Designing a nanobody against the bacterial toxin RelE

Let's begin with the surface our nanobody covers on RelE. It consists of the toxin's N-terminus, its first strand and neighbouring helices, where hydrophobic side chains lie among acidic ones. The structures and outcomes we will discuss are computed, with each substitution judged by how a model rates the predicted interface, and none is measured.

Here is the target: MYELILSPDAEKALSKLQRSDRKLFKQIASAIDQLAGDPFLGKPLVENLKGFHSYRVRDYRILYEIENKFLRVLILQIQHRKEVYR

And here is the starting nanobody: QVQLQESGGGLVQAGGSLRLSCAASGNVGILLLMGWYRQAPGKEREFVASIRLSGKAYYADSVKGRFTISRDNAKNTVYLQMNSLKPEDTAVYYCAVSRSLSYNRDGGFDYWGQGTQVTVSS

Folding the sequences together gives this model.
């Protein structure tokens, strides 16, 4: 099992969700627990984001980094997935 | 800095119930882990219960089925409902919280309350 740490940006995002969307907050909290148990559930990213992972929860994604040497997961961003229509 | 304020301790007869509360204030952030420990006179501090941000709870074997931990994330408050109390539950109960989630047995808690006395008479 991995130690879990939130960045300041991730903390701010969770605080906003806690106030604005309780159901989504619970879903993201559950996803974070799952990632602490198995951080390889998320999709590894490529190119300029190589070394990071992404895990999708509804219209949001959790951007994170695995420090496997230290058994640690750093939750970096929790952000709305932009929908691009073109 | 996070400050913790416990309440709800007291004297109760065996078989009775108490509800402990602990409110976190200050620069709280998001508390990934909240929990309760206890220490009886002459004994080491021991784990009682913990609860993750998701609401998932863990209990010491000695309290399973009798104690229930819960949290109110909007109030940054953790509760311990203690039913079917026994004299061996007599201890000072400490609230603890962490902004990180650790899986070691000491929990990796960052902040600790001052404790509240629970006394169960036979």
């Amino acid at each position: 099992m991995y130690e879990l740490i939130l960045s300041p940006d991730a903390e701010k995002a969770l605080s906003k969700l806690q106030r604005s969307d309780r159901k989504l907050f619970k879903q993201i909290a559950s996803a974070i627990d799952q990632l602490a148990g198995d951080p390889f559930l998320g999709k590894p990213l490529v190119e300029n984001l190589k070394g990071f992972h992404s895990y999708r929860v509804r219209d949001y994604r959790i951007l994170y980094e695995i420090e496997n040497k230290f058994l640690r997961v750093l939750i970096l961003q929790i952000q709305h997935r932009k929908e691009v229509y073109r | 800095q996070v400050q913790l304020q416990e309440s709800g301790g007291g004297l109760v007869q065996a078989g009775g119930s108490l509800r402990l509360s602990c409110a976190a204030s200050g620069n709280v952030g998001i508390l990934l882990l909240m929990g309760w420990y206890r220490q009886a006179p002459g004994k080491e501090r021991e784990f009682v219960a913990s609860i993750r941000l998701s609401g998932k709870a863990y209990y010491a074997d000695s309290v399973k089925g009798r104690f229930t931990i819960s949290r109110d994330n909007a109030k940054n408050t953790v509760y311990l409902q203690m039913n079917s109390l026994k004299p061996e539950d007599t201890a000072v109960y400490y609230c603890a919280v962490s902004r990180s989630l650790s899986y070691n047995r000491d929990g990796g808690f960052d902040y600790w309350g001052q404790g509240t006395q629970v006394t169960v008479s036979s």

Numbering runs sequentially along each chain and follows no antibody scheme. The nanobody's CDR1 rests on target L4, L6, E11 and L14, while CDR2 covers target F25, A29 and D33. CDR3 runs beside the first strand, and framework N73 makes a backbone hydrogen bond to target Q18. Every substitution is in the nanobody, and each candidate is made from, and compared with, the best design so far.

1. With L32→R + S100→N, predicted affinity decreases. Nanobody L32, in CDR1, lies against target L4 and L6, and S100, in CDR3, grazes target E3, L4 and I5. The model cannot place the variant reliably. A charge among leucines is a plausible cause, but we cannot separate the two substitutions.

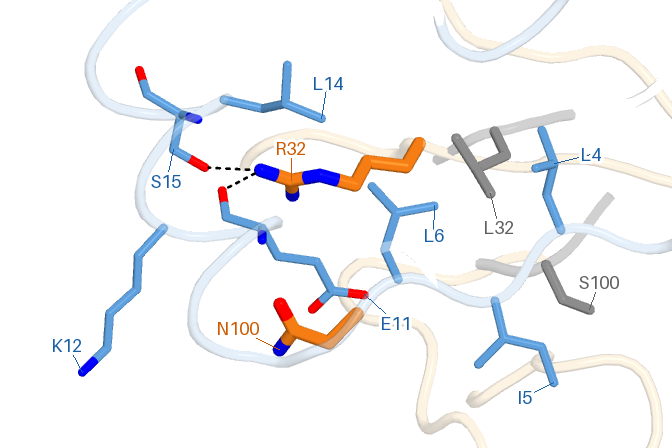
L32→R + S100→N near target L4, I5 and L6, with old side chains gray, new ones orange and target residues blue. Here and below, any dashes link polar atoms that lie close in one sampled model; the discussion ignores those that don't recur across predictions.

2. L53→P + Y103→W leaves predicted binding about the same, but the pose changes. Position 53, in CDR2, trades target F25 and A29 for target F52 and L76. Position 103, in CDR3, moves from target M1 and Y2 to target R61 and Y85. This says little about either side chain at the original site, and we keep the starting design.

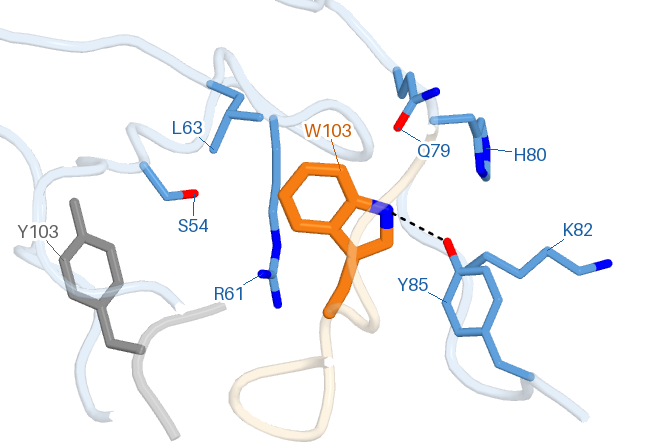
Y103→W near target R61 and Y85, with the old binder laid onto the new pose.

3. R99→N + Y103→F is expected to hurt. In CDR3, R99 only brushes target E11, and Y103 leans on target M1 and Y2. The variant gives up a positive charge and a hydroxyl, and its position becomes uncertain. Either loss could be responsible.

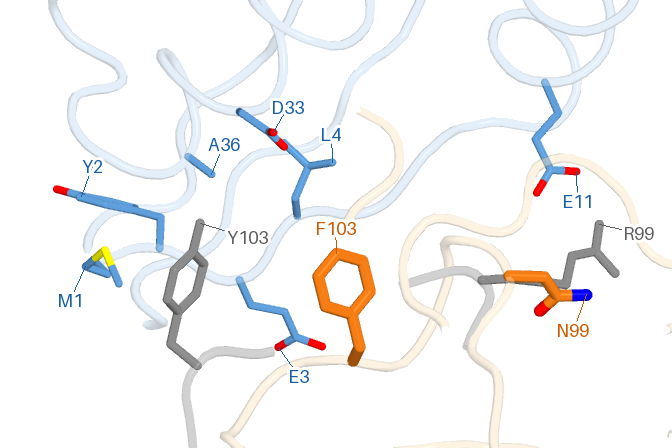
R99→N + Y103→F laid onto the earlier pose, near target M1, Y2 and E11.

4. Predicted binding is weaker with L53→Q + S100→N, and no dependable pose emerges. Polar glutamine may be a poor substitute for leucine against target F25 and A29. However, N100 also appears in candidate 1, so crowding beside the target's strand is another possibility.

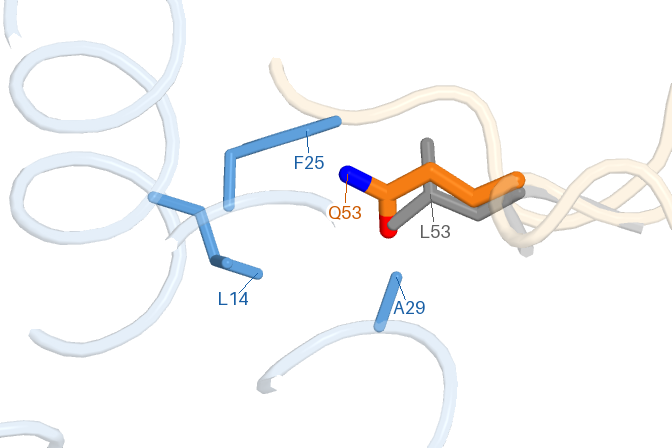
L53→Q laid onto the earlier pose, near target L14, F25 and A29.

5. For R99→N + Y103→G, predicted affinity falls. Glycine removes the ring that covers target M1 and Y2, and the model is unsure where the nanobody sits. Candidate 3 keeps a ring there and also suffers, which makes their shared substitution at 99 a suspect.

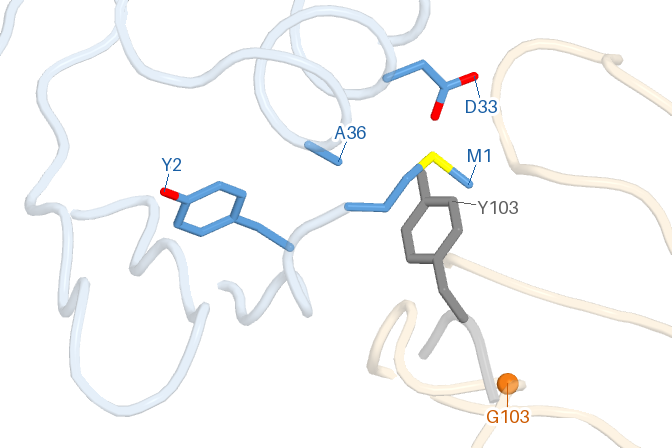
Y103→G laid onto the earlier pose, near target M1 and Y2.

6. G29→D + R99→L weakens predicted binding. Nanobody G29, in CDR1, and R99 both lie at the edge of contact with target E11. Adding an acid and removing a base could each be unfavorable beside that glutamate, though there is no trustworthy pose in which to check.

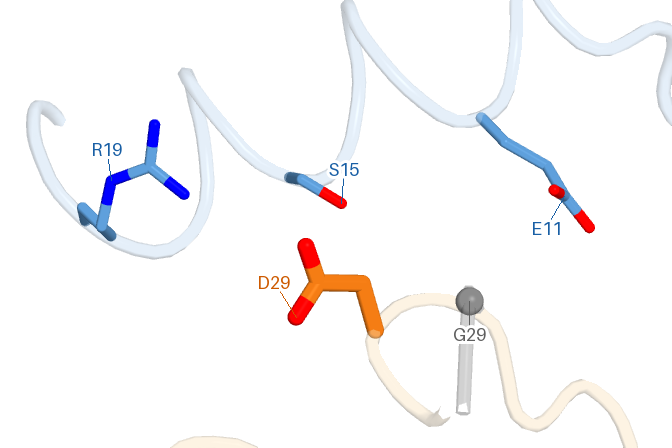
G29→D laid onto the earlier pose, near target E11, S15 and R19.

7. R99→A on its own lowers predicted affinity, and the pose is again unresolved. Now we can say that the arginine matters, despite its marginal contact with target E11. Asparagine, leucine and alanine all lack its charge, so electrostatic attraction is a reasonable inference, although it might also support the loop.

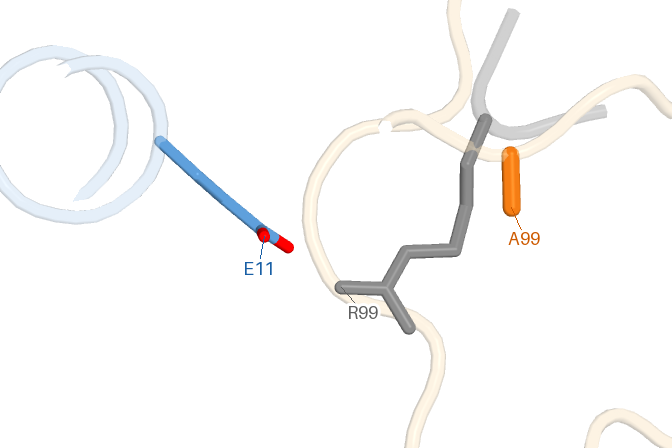
R99→A near target E11.

8. With S100→A + Y103→R, predicted binding is much stronger. A100 stays in light contact with target L4 and I5. R103 lies against target Y2, E3 and L71, where tyrosine met M1 and Y2, and nanobody L101 gains packing against target L4. Alanine may suit the strand and arginine the nearby acid, but neither is tested alone. This becomes the best design so far.

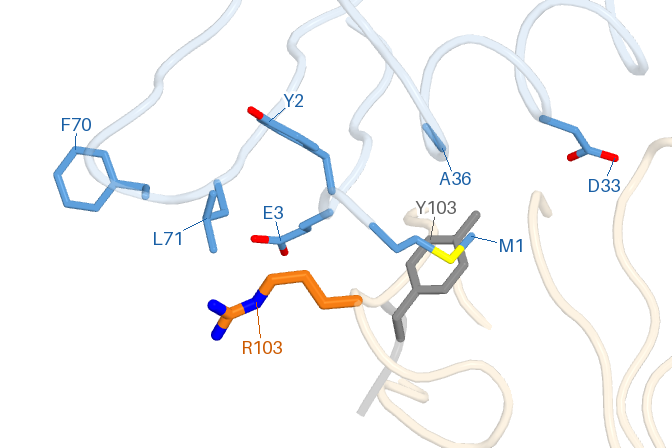
Y103→R near target Y2, E3 and L71.

9. Predicted affinity drops sharply with L32→D. The leucine rests on target L6, and with aspartate the model finds no convincing arrangement. Burying a carboxylate there would probably be costly. Taken with the arginine in candidate 1, this suggests that the site disfavors either charge.

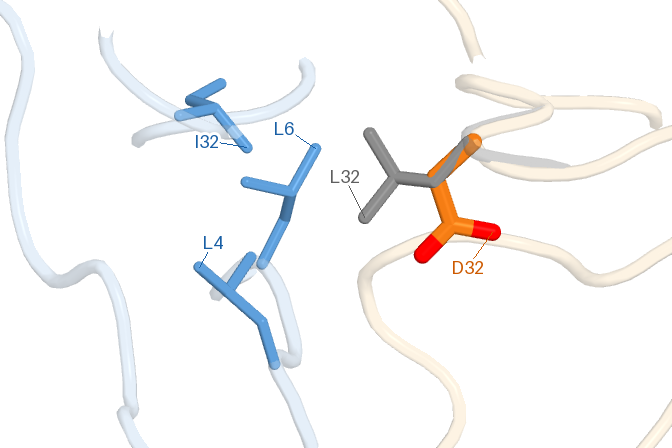
L32→D laid onto the earlier pose, near target L4, L6 and I32.

10. S102→D is expected to hurt badly. This CDR3 serine skims target M1, Y2 and E3, and the variant cannot be docked with confidence. Repulsion between the new aspartate and target E3 is a likely explanation.

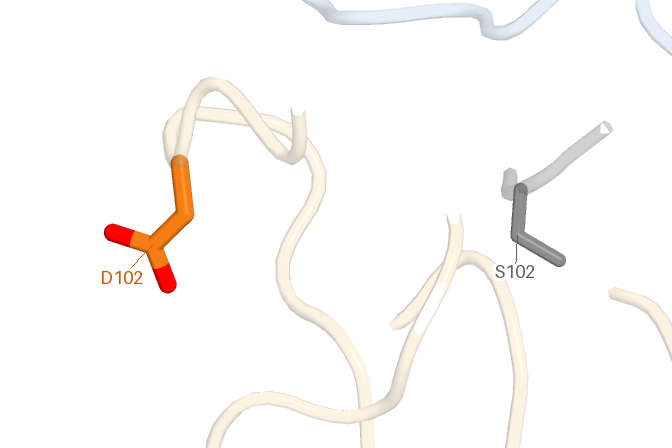
S102→D laid onto the earlier pose, with no target residue close enough to draw.

11. S54→G + A100→M makes predicted binding much weaker. In CDR2, S54 touches target A29 and hydrogen-bonds to target D33, whereas glycine retains only a backbone hydrogen bond to D33. M100 presses against target E3 and I5, yet that extra contact does not rescue the pair. The lost serine, the added bulk or both may be to blame.

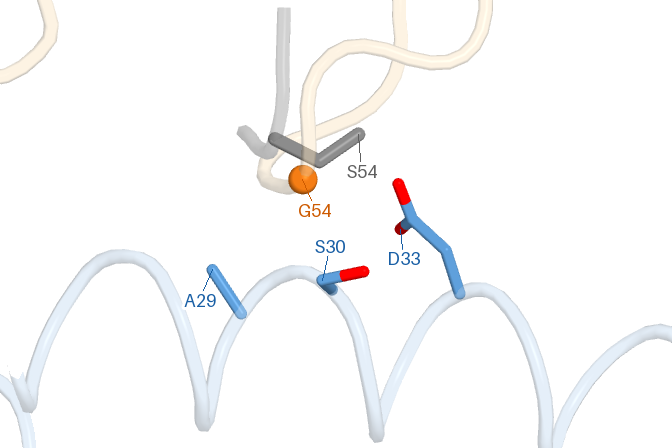
S54→G near target A29, S30 and D33.

12. R52→L brings a large decrease in predicted affinity. This CDR2 arginine contacts target M1 and D33 and forms a salt bridge with the aspartate. Leucine cannot make that charge pair, which probably explains why the model no longer settles on a pose.

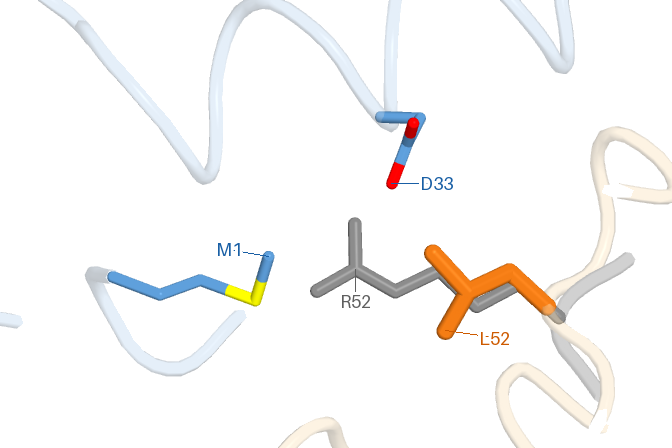
R52→L near target M1 and D33.

13. With L101→G, predicted binding is far weaker and the placement unreliable. Nanobody L101 both nestles against target L4 and shares a backbone-to-backbone hydrogen bond with it. Glycine could still make that bond, so we infer that the side chain matters, for hydrophobic contact or for keeping CDR3 ordered.

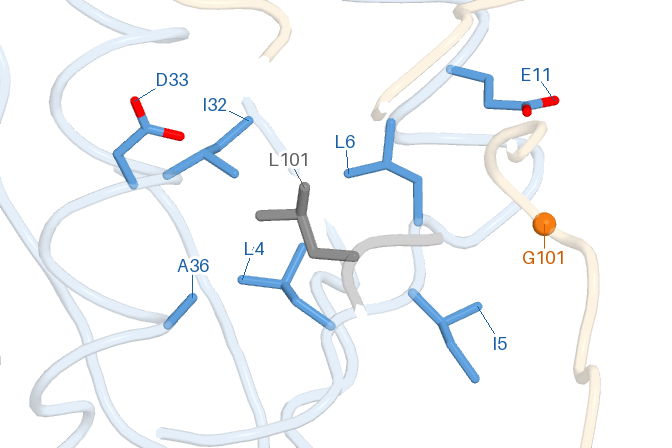
L101→G laid onto the earlier pose, near target L4, I32 and A36.

14. For S102→R + R103→D, predicted affinity increases. R102 now lies against target E3 and forms a salt bridge with it, while D103 leaves target Y2, E3 and L71 and just reaches M1. Nanobody L101 shifts its packing from target L4 to M1, and R52 loses contact with M1. A benefit from the salt bridge would fit candidate 10, though the substitutions are not separated. We carry both forward.

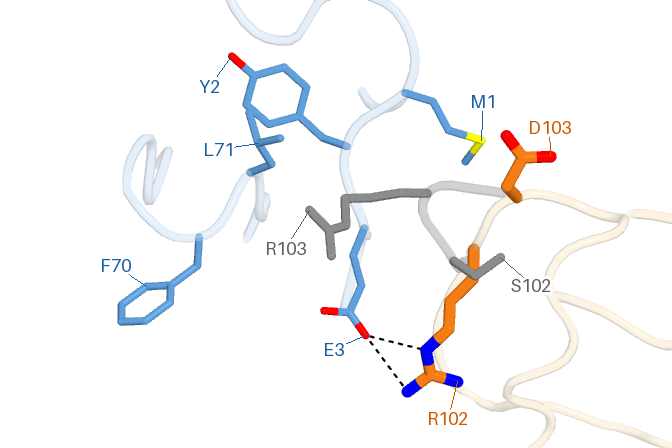
S102→R + R103→D near target M1, Y2 and E3.

15. L101→S + D103→H is expected to hurt considerably. S101 keeps the backbone hydrogen bond to target L4 but loses the packing on target M1, and H103 makes no lasting contact. Nanobody L32 picks up target L4 without making up the difference. As with glycine, the missing leucine is a plausible cause, although histidine may contribute.

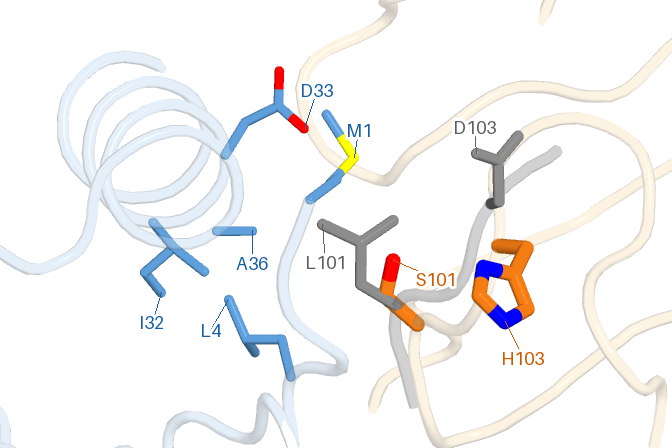
L101→S + D103→H near target M1, L4 and I32.

16. With N104→G, predicted binding is much stronger. Neither residue at this CDR3 position touches the target consistently, so contacts do not explain the gain. Glycine may let the loop adopt a backbone shape that is harder for asparagine. We keep the substitution.

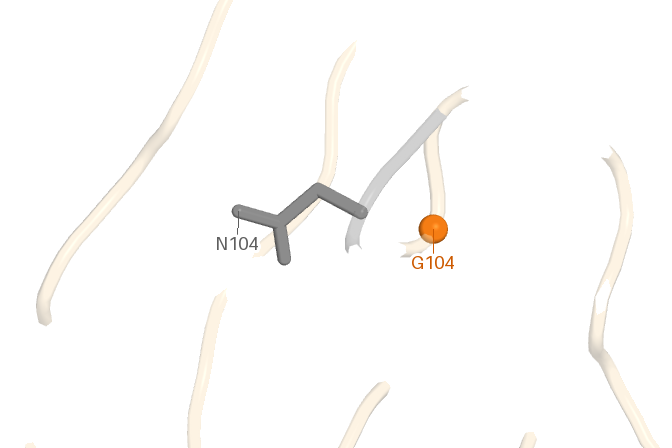
N104→G, with no target residue close enough to draw.

Candidate 16 is the best design overall, carrying S100→A + S102→R + Y103→D + N104→G relative to the start. Its predicted binding is far stronger than the starting design's, and the modelled interface is confident.

Here is its sequence: QVQLQESGGGLVQAGGSLRLSCAASGNVGILLLMGWYRQAPGKEREFVASIRLSGKAYYADSVKGRFTISRDNAKNTVYLQMNSLKPEDTAVYYCAVSRALRDGRDGGFDYWGQGTQVTVSS

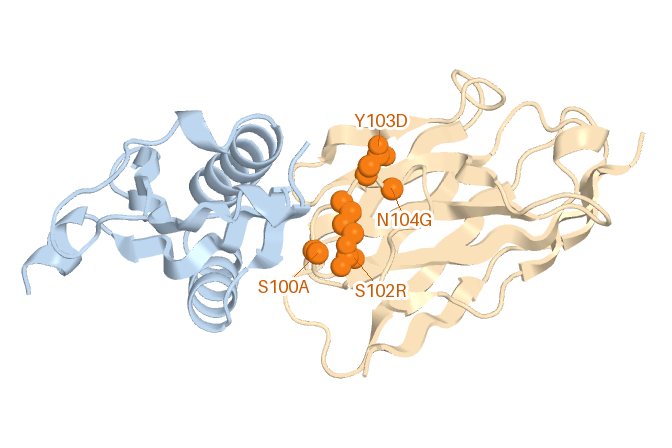
The final complex, with the target pale blue, the nanobody pale orange and the side chains that differ from the start as orange spheres.

So what does RelE want from a binder? The predictions favor hydrophobic side chains on its hydrophobic patches: nanobody I30 on target L6, E11 and L14, L32 on target L6, L53 on target F25 and A29, and L101 on target M1. Of these, positions 32 and 101 have the most direct support. The favored pose also keeps backbone hydrogen bonds from nanobody L101 to target L4 and from N73 to target Q18.

At the target's acids, the predictions favor arginine: nanobody R52 paired with D33, R102 paired with E3, and R99, which starts out near E11. Nanobody S54 adds a hydrogen bond to target D33. Within CDR3, they favor glycine at 104 and, more tentatively, a small residue at 100, while position 103 need not be aromatic. They argue against a charge at 32, an acid at 102, trimming the leucine at 101, and giving up the arginine at 52 or 99.